# Reading Mutations at a Cupin Domain Interface

The target is a cupin domain protein from Bacillota, and the sequence shown may be one domain of it.

Target sequence: MNELVKAGEVFRLEDLVPYGEGKIVNMDVVHNDKMKLMVMAFDEGTGLSEHAAPGEAIIFALDGEAMIGYEGKDHTIRAGENFHFAKGGLHSVKATKKFKMALLLTLE

Starting binder, a minibinder of 84 residues: QTLKELFEEAAKVEDQKDFKKVMKKIADAVEKLDPEYKEAAEARKKYKSMKPYKAAAKSVLKNNGENIDDPSVINNFFTIAAIQ

Modelled complex:
Amino acid sequence: MNELVKAGEVFRLEDLVPYGEGKIVNMDVVHNDKMKLMVMAFDEGTGLSEHAAPGEAIIFALDGEAMIGYEGKDHTIRAGENFHFAKGGLHSVKATKKFKMALLLTLE
Amino acid sequence: QTLKELFEEAAKVEDQKDFKKVMKKIADAVEKLDPEYKEAAEARKKYKSMKPYKAAAKSVLKNNGENIDDPSVINNFFTIAAIQ
Repeated sequence: MNELVKAGEVFRLEDLVPYGEGKIVNMDVVHNDKMKLMVMAFDEGTGLSEHAAPGEAIIFALDGEAMIGYEGKDHTIRAGENFHFAKGGLHSVKATKKFKMALLLTLE
Repeated sequence: QTLKELFEEAAKVEDQKDFKKVMKKIADAVEKLDPEYKEAAEARKKYKSMKPYKAAAKSVLKNNGENIDDPSVINNFFTIAAIQ
């Protein structure tokens, strides 16, 4: 568990990362051999090129709006919505507005 | 040496010693292009595993075409590697 996420306190995942101009800011919340939990803040117009998921993954949209590419098809995702990437699934993210998400990745 | 050439080397590397040399070159190039991207030092601490960075290099090479030398691809590369 990341030391910046203190036990016994209420927190919001989106508050862990600030937006950065022209950048993607990210933080590992949990990182071990079984799983990763990451939060990311995308400035408008930034994104992740298409890549394969290294394990089963769920993204949780926390703020703003993005376009998700998944297996050749586009999906709009907005705060409060989620998307499942199957292991090996080809996906991309493009922040159509400033966008924050959490990524839960299971590793086998 | 261009970012494209460095990503091409990273994607092809099969030996850990050569991988560390390539990643040092990438980190040095990043620090020159974007001093605010000082998380290159943090990424250097994560260079132990070659597989995430090979996957990130292949992704940015495949998906950025003639824009691969754009410094904005730096965030893309390191973020994908962190996910892998």

Everything said here about binding, poses and outcomes alike, rests on computed structure predictions, not on measurements.

## E to I at position 36, N to R at position 75, I to Y at position 80

Would E to I at position 36, N to R at position 75 and I to Y at position 80 make the binder better?

Result: Probably not; the candidate is predicted to be worse, and the starting design remains the best design so far.

Position 36 is in a binder loop, while 75 and 80 are in helix 5, the last helix. The mutations swap an acid for a greasy side chain, a neutral polar one for a positive charge, and an aliphatic one for an aromatic ring. Neither the starting design nor the candidate settles into a reliable modelled pose, so no contacts can explain the drop. With three mutations made together, none can be singled out.

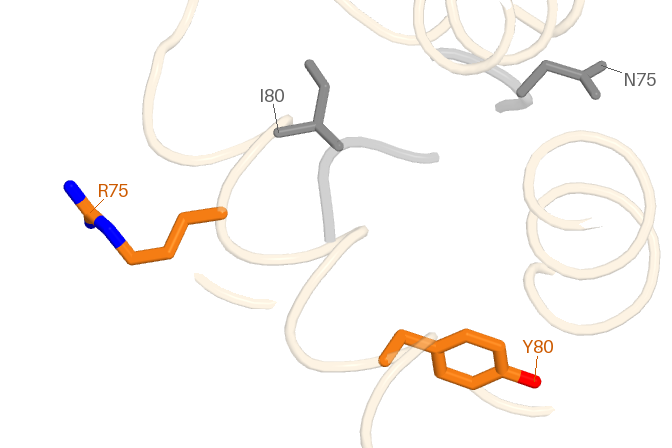
N75R and I80Y in close-up, with old side chains gray and new ones orange; target residues would be blue, but none is close enough to be drawn. The close-ups each come from a single predicted structure, whose polar contacts are dashed; the discussion ignores those that don't recur across predictions.

## D to E at position 34, N to M at position 76, I to S at position 80

Predict the direction in which D to E at position 34, N to M at position 76 and I to S at position 80 shift affinity for the target.

Result: Downward; predicted affinity drops, and the starting design stays in place.

Position 34 is in a loop and keeps its negative charge, with a slightly longer side chain. In helix 5, position 76 trades a polar side chain for a greasy one, and position 80 does the reverse. Again there is no dependable pose before or after, so the contacts are silent on the cause, and the three mutations can't be separated.

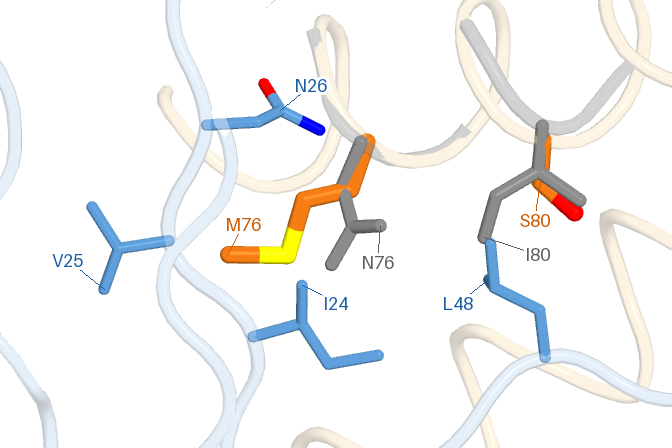
N76M and I80S in close-up, with target residues I24, V25, N26 and L48.

## S to A at position 59

Does S to A at position 59 compromise binding relative to the best design so far?

Result: No, it's a predicted improvement, and A59 is carried forward.

Position 59 is in binder helix 4. With serine there, the model finds no trustworthy placement on the target. With alanine, it does, and A59 comes lightly up against S49, E50 and H51 of the target. This is the only mutation, so the predicted gain belongs to it. Alanine is small and lacks serine's hydroxyl, which may suit a spot where contact is this slight, though such light touches hardly explain the gain by themselves.

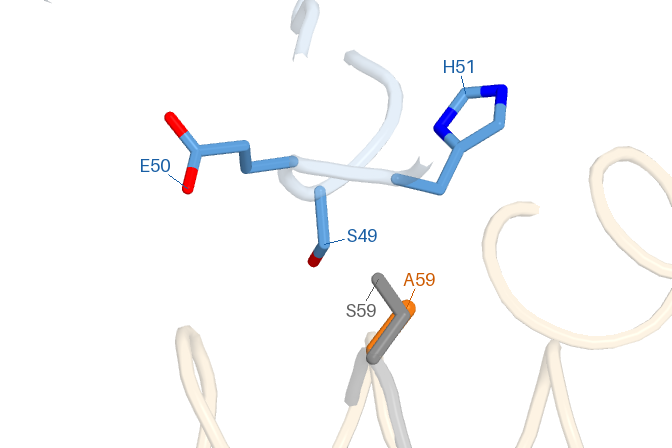
S59A in close-up, with target residues S49, E50 and H51.

## I to E at position 80, I to R at position 83, Q to S at position 84

Would I to E at position 80, I to R at position 83 and Q to S at position 84 make the binder better?

Result: Probably not; it looks far worse in the predictions, and the best design so far is unchanged.

Now there are contacts to lose. In helix 5, I80 rests against the target's L48, S49 and H51. I83 nestles among M38, M40 and L103, while its backbone hydrogen-bonds to K36. In the loop after the helix, the side chain of Q84 hydrogen-bonds to the backbone of A52. The candidate has no reliable pose, so all of this disappears. Charged side chains probably sit poorly beside the target's leucines and methionines, but the share of each mutation is unknown.

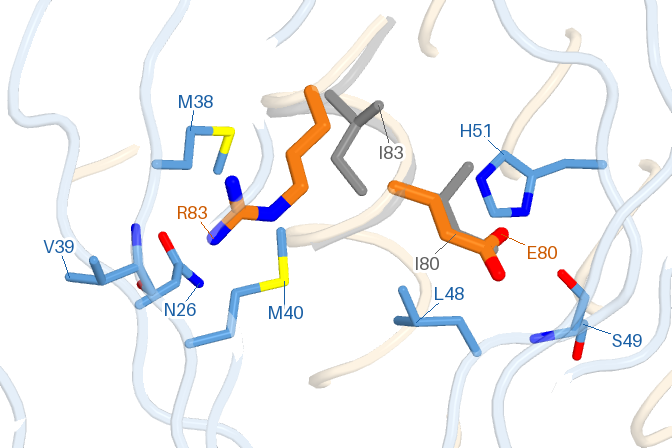
I80E and I83R in close-up, with target residues N26, M38, V39, M40, L48, S49 and H51.

## N to S at position 75

Predict the direction in which N to S at position 75 shifts affinity for the target.

Result: Upward; predicted affinity rises, and S75 joins A59 in the best design so far.

Position 75 is in helix 5, beside K23 and I24 of the target. Asparagine lies against both and uses its side chain to hydrogen-bond to the backbone of I24. Serine, shorter but still polar, does exactly the same. Elsewhere, the binder's I83 now also touches P54. The gain comes from this single mutation, but the nearly identical contacts don't say why; a smaller side chain that keeps the hydrogen bond may simply fit better.

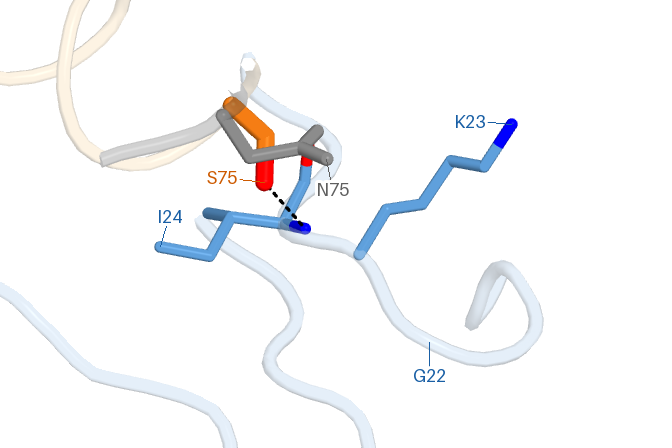
N75S in close-up, with target residues G22, K23 and I24.

## D to K at position 34, A to S at position 82

Do D to K at position 34 and A to S at position 82 compromise binding relative to the best design so far?

Result: Yes, they compromise it badly in the predictions, and neither is kept.

In its loop, D34 forms a salt bridge with the target's K23. Near the end of helix 5, A82 hydrogen-bonds through its backbone to K36. The candidate loses its dependable pose, and both contacts go with it. Lysine at 34 would set positive charge against positive K23, a likely source of trouble. Still, A82S is present too, so the damage can't be pinned on the charge reversal alone.

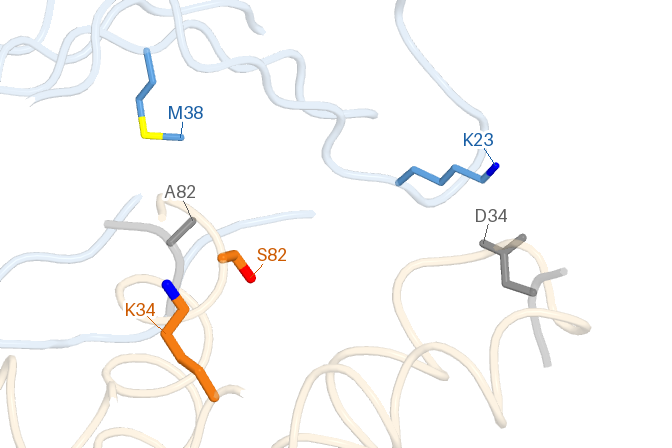
D34K and A82S in close-up, with target residues K23 and M38.

## E to D at position 39

Would E to D at position 39 make the binder better?

Result: Probably not; it looks unchanged in the predictions, and E39 stays.

Position 39 is in binder helix 3. Glutamate only grazes the target's N26, and the shorter aspartate has no lasting contact with the target at all. Both carry a negative charge. Since so little contact is at stake, it is reasonable that losing it makes no visible difference.

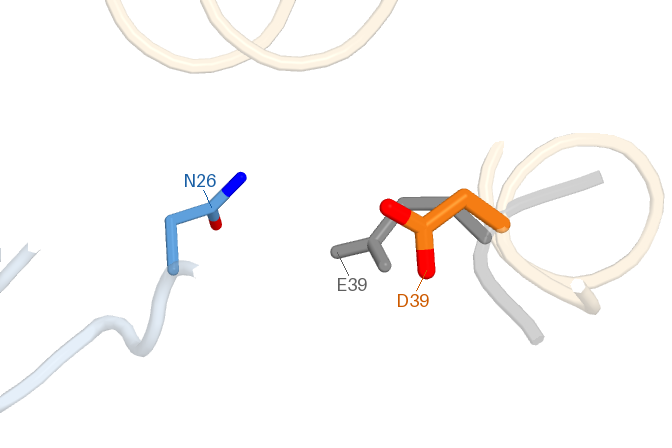
E39D in close-up, with target residue N26.

## Q to W at position 84

Predict the direction in which Q to W at position 84 shifts affinity for the target.

Result: Downward; predicted affinity drops, and Q84 is retained.

Glutamine's side chain hydrogen-bonds to the backbone of the target's A52. Tryptophan gives that up. It lies against P54 instead, and its backbone hydrogen-bonds to K36, while the binder's T79 gains contact with I24. The candidate therefore has new contacts yet ranks worse. One likely reason is that the large aromatic ring can't replace glutamine's polar link to A52.

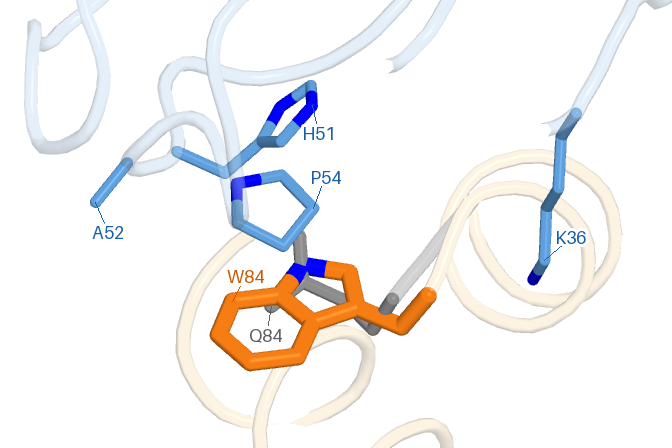
Q84W in close-up, with target residues K36, H51, A52 and P54.

## Y to T at position 37, A to G at position 59, S to I at position 75

Do Y to T at position 37, A to G at position 59 and S to I at position 75 compromise binding relative to the best design so far?

Result: Yes, the predicted loss is large, and all three are dropped.

Y37, in a loop, lightly meets the target's K23 and I24. A59 in helix 4 has its slight contact with S49, E50 and H51. S75 in helix 5 has the firmer hold, lying on K23 and I24 and hydrogen-bonding to the backbone of I24. None of these survives, because the candidate has no reliable pose. Isoleucine can't make a side-chain hydrogen bond, which may contribute, but the three mutations aren't tested apart.

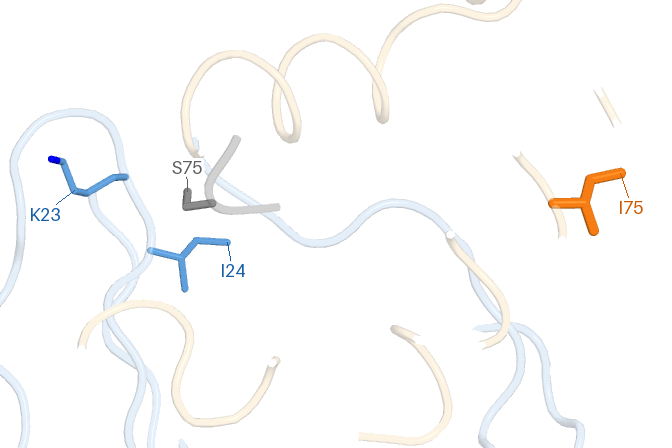
S75I in close-up, with target residues K23 and I24.

## V to L at position 60

Would V to L at position 60 make the binder better?

Result: Probably not; it looks unchanged in the predictions, and V60 stays.

Position 60 is in helix 4, at the margin of the interface. Valine makes only glancing contact with the target's S49, and so does leucine. Both are greasy, and leucine is just slightly larger, so a flat result fits the contacts.

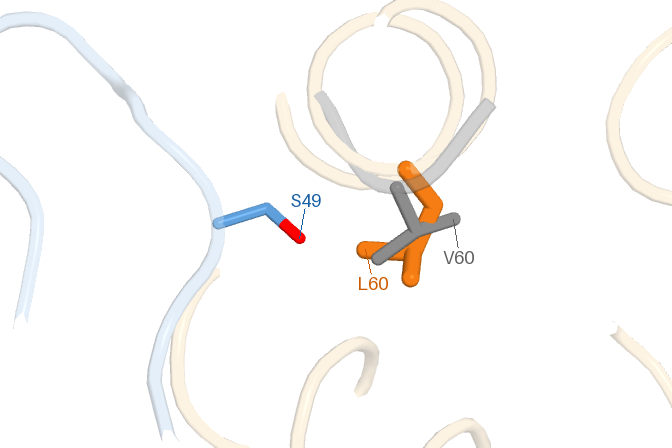
V60L in close-up, with target residue S49.

## E to L at position 31, S to A at position 72, I to T at position 83

Predict the direction in which E to L at position 31, S to A at position 72 and I to T at position 83 shift affinity for the target.

Result: Upward; predicted affinity rises, and L31, A72 and T83 are all carried forward.

Position 31, in helix 2, has no lasting target contact with either residue. In helix 5, S72 grazes G22 and T46, whereas A72 forms a backbone-to-backbone hydrogen bond with G22. I83 touches M38, M40, P54 and L103 and hydrogen-bonds to K36 through its backbone; T83 keeps only L103. Nearby, A82 now lies against M38. Position 83 thus loses contacts while the candidate improves. The contacts don't settle which mutation helps.

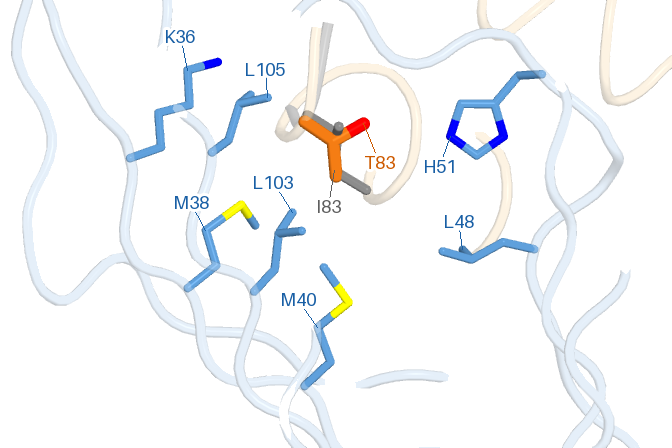
I83T in close-up, with target residues K36, M38, M40, L48, H51, L103 and L105.

## A to M at position 82, Q to T at position 84

Do A to M at position 82 and Q to T at position 84 compromise binding relative to the best design so far?

Result: Yes, severely, according to the predictions; A82 and Q84 remain.

A82 lies against the target's M38 and hydrogen-bonds to K36 through its backbone. M82 keeps both contacts and adds N26. Q84, by now only loosely placed near K36, H51, A52 and P54, becomes a threonine that grazes just H51 and P54. On paper little is lost, so the contacts don't explain so large a drop. Methionine is much bulkier than alanine and may be crowded here, but the two mutations came together.

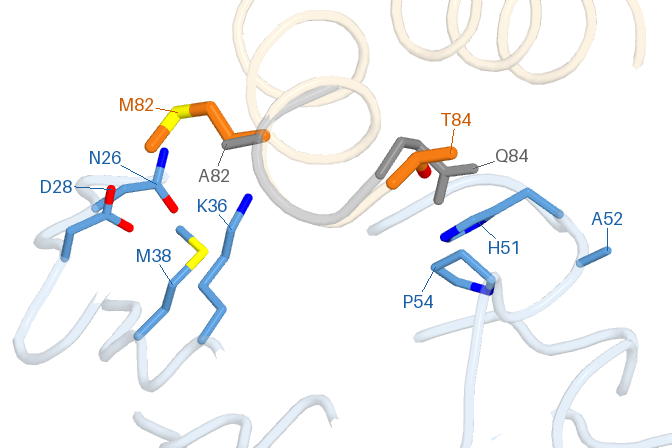
A82M and Q84T in close-up, with target residues N26, D28, K36, M38, H51, A52 and P54.

## N to H at position 64, N to E at position 76

Would N to H at position 64 and N to E at position 76 make the binder better?

Result: Probably, yes; the candidate is predicted to be better, and H64 and E76 both enter the best design so far.

Both positions face the target's S49. In helix 4, N64 merely brushes it, while H64 hydrogen-bonds to it. In helix 5, N76 touches L48 and hydrogen-bonds to S49, side chain and backbone alike. E76 keeps those bonds and also lies against G47 and S49. The binder's I80 loses its contact with S49. A firmer polar grip on S49 is a plausible reason for the gain, but how the two mutations share it is unknown.

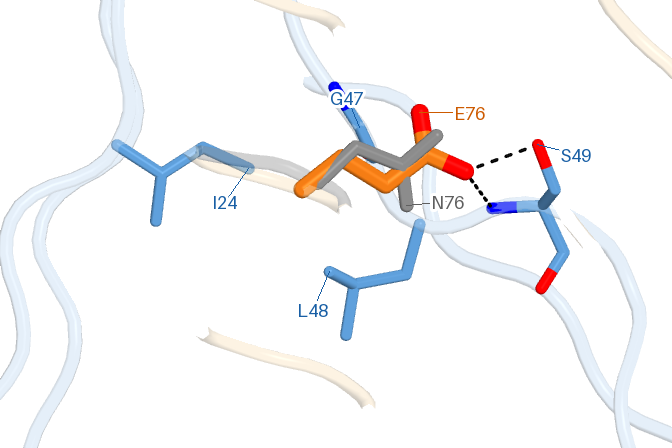
N76E in close-up, with target residues I24, G47, L48 and S49.

## E to K at position 76

Predict the direction in which E to K at position 76 shifts affinity for the target.

Result: Downward; predicted affinity drops a long way, and E76 stays.

E76 sits against G47, L48 and S49 and holds S49 by hydrogen bonds. With lysine, the model no longer finds a dependable pose, and these contacts vanish. This is a single mutation, so the loss is its own. The side chains are both long and both polar, which makes the reversal from negative to positive charge the likely problem.

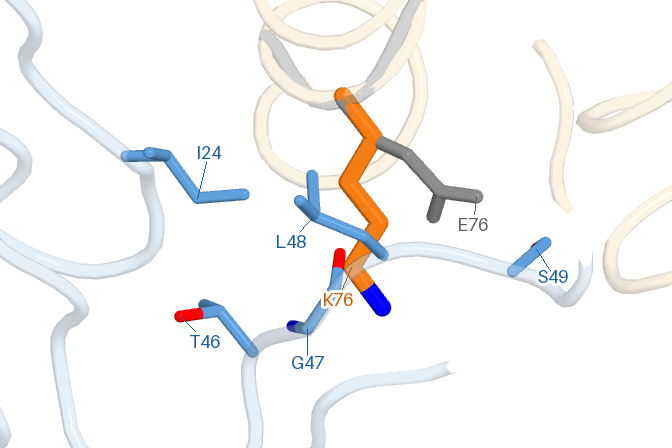
E76K in close-up, with target residues I24, T46, G47, L48 and S49.

## A to S at position 59, S to Q at position 75, T to I at position 83

Do A to S at position 59, S to Q at position 75 and T to I at position 83 compromise binding relative to the best design so far?

Result: Yes, the predicted harm is large, and none is adopted.

Locally, each newcomer looks well connected. S59 hydrogen-bonds to the backbone of E50. Q75 hydrogen-bonds to the backbones of G22 and I24 and touches K23 and I24. I83 regains M40 and a backbone hydrogen bond to K36, and keeps M38 and L103. Elsewhere, though, hydrogen bonds disappear: N63 to S49, A72 to G22 and T79 to N26. N63 picks up the backbone of E50 instead. These losses may matter more than the gains, but no single mutation can be blamed.

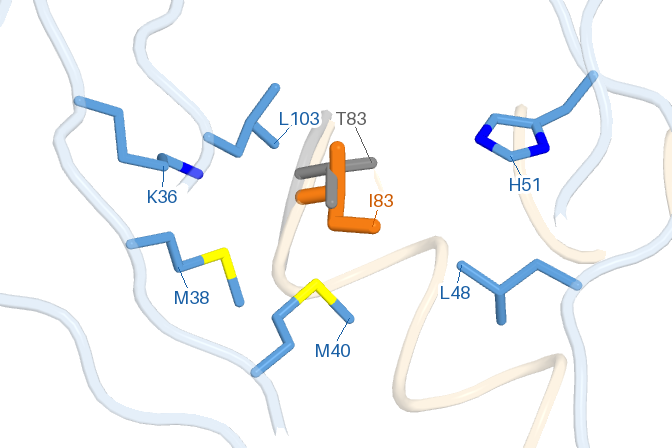
T83I in close-up, with target residues K36, M38, M40, L48, H51 and L103.

## V to L at position 60, on the updated design

Would V to L at position 60 make the binder better now that the rest of the design has changed?

Result: Probably not; it looks worse in the predictions this time, and V60 is kept.

The same mutation made no visible difference on an earlier version. The contacts haven't changed: valine and leucine each only skim S49. They offer no explanation for the drop. The surroundings are different, however, with L31, H64, A72, E76 and T83 now in place, so the same mutation need not score alike twice.

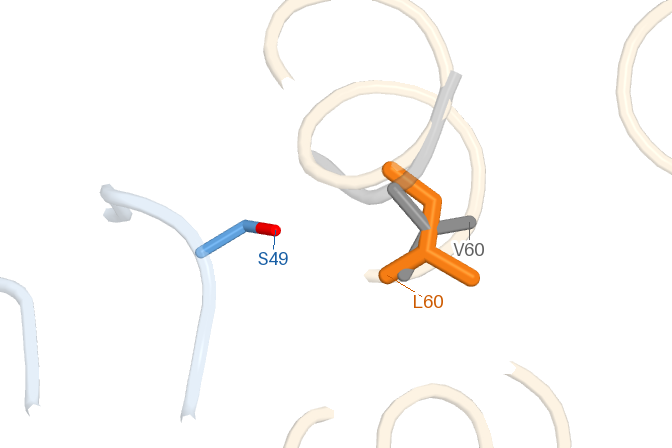
V60L in close-up on the updated design, with target residue S49.

## E to D at position 76

Predict the direction in which E to D at position 76 shifts affinity for the target.

Result: Neither direction; predicted affinity is about unchanged, and E76 stays.

Aspartate is one carbon shorter than glutamate but has the same charge. It keeps the hydrogen bonds to S49 and the contact with L48 and S49, and gives up only G47. The binder's I80 regains S49. Keeping the negative charge and the grip on S49 probably accounts for the even result, in contrast with lysine at this position.

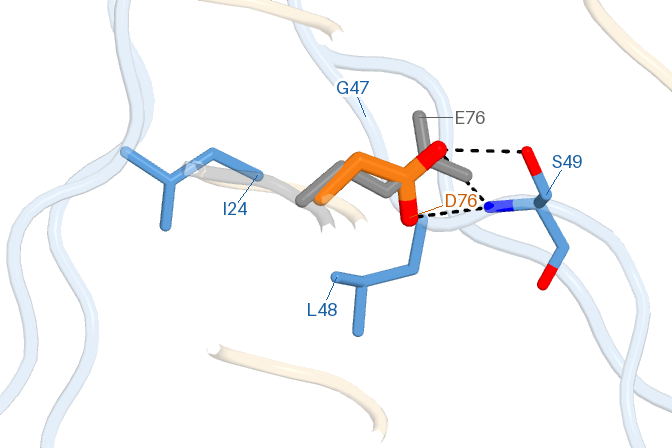
E76D in close-up, with target residues I24, G47, L48 and S49.

## A to K at position 41, T to V at position 79

Do A to K at position 41 and T to V at position 79 compromise binding relative to the best design so far?

Result: No, the candidate is predicted to match it, and A41 and T79 are left as they were.

Position 41, in helix 3, has no lasting target contact with either residue. T79, in helix 5, lies against I24, M40 and L48 and hydrogen-bonds to N26. V79 keeps the three greasy neighbors and touches N26 without the hydrogen bond. Valine is close to threonine in size, which may be why the exchange costs so little.

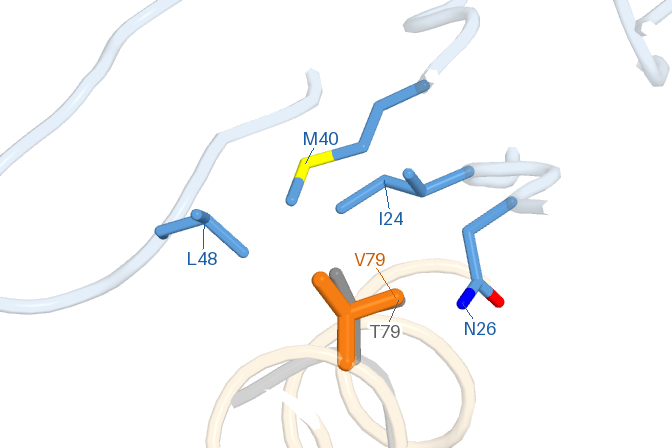
T79V in close-up, with target residues I24, N26, M40 and L48.

## P to L at position 71

Would P to L at position 71 make the binder better?

Result: Probably not; it looks unchanged in the predictions, and P71 stays.

Position 71 is at the start of helix 5. Proline barely meets the target's G22 and K23. Leucine lies more firmly on K23, and the binder's S75 does so as well. The added contact brings no predicted gain, perhaps because K23 offers a greasy side chain little.

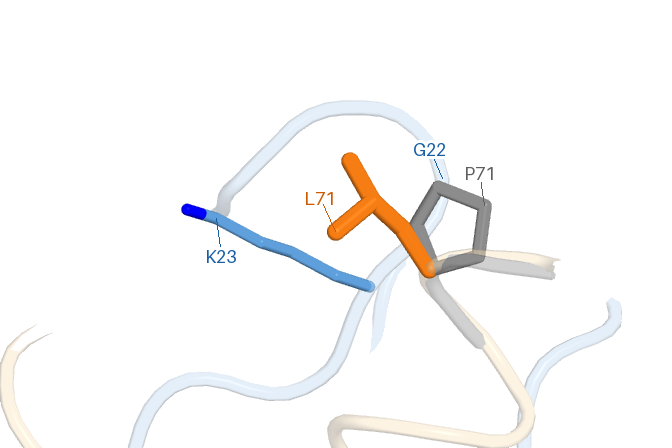
P71L in close-up, with target residues G22 and K23.

## The best design overall

The best design overall is the one carrying L31, A59, H64, A72, S75, E76 and T83. It is predicted to be far better than the starting binder, with a confident modelled interface.

Final binder: QTLKELFEEAAKVEDQKDFKKVMKKIADAVLKLDPEYKEAAEARKKYKSMKPYKAAAKAVLKNHGENIDDPAVISEFFTIAATQ

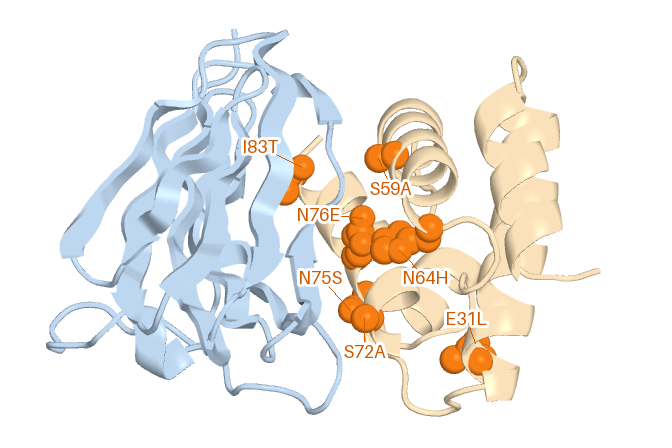
The whole final complex, with the target in pale blue, the binder in pale orange, and side chains that differ from the start as orange spheres.

## What this target wants from a binder

The predictions favor a binder that lays helix 5 across the target's strands, with helix 4 helping at S49. Position 76 gives the clearest lesson: it wants an acid. Glutamate and aspartate do equally well, and lysine alone ruins the prediction. Histidine at 64 adds a hydrogen bond to S49, though it was tested only alongside E76.

Position 75 favors a small polar side chain that reaches the backbone of I24. Serine beats asparagine in a direct comparison; arginine, isoleucine and glutamine all appear in losing candidates, but never alone. Alanine at 59 beats serine directly.

Around L48, M38 and L103, isoleucine at 80, alanine at 82 and threonine at 83 are the safest choices. Tyrosine, serine and glutamate at 80, serine and methionine at 82, and arginine at 83 all fall in losing groups. Isoleucine at 83 was replaced in a winning group and returned in a losing one, so more greasy contact there isn't clearly better. None of these mutations was isolated.

At the edges, glutamine at 84 is favored over tryptophan, and an acid at 34 is a sensible partner for K23. Positions 39, 71 and 79 tolerate close substitutes. Above all, avoid positive charge at 76, and don't judge a mutation by how many contacts it adds: several candidates gain contacts and are still predicted to be no better, or worse.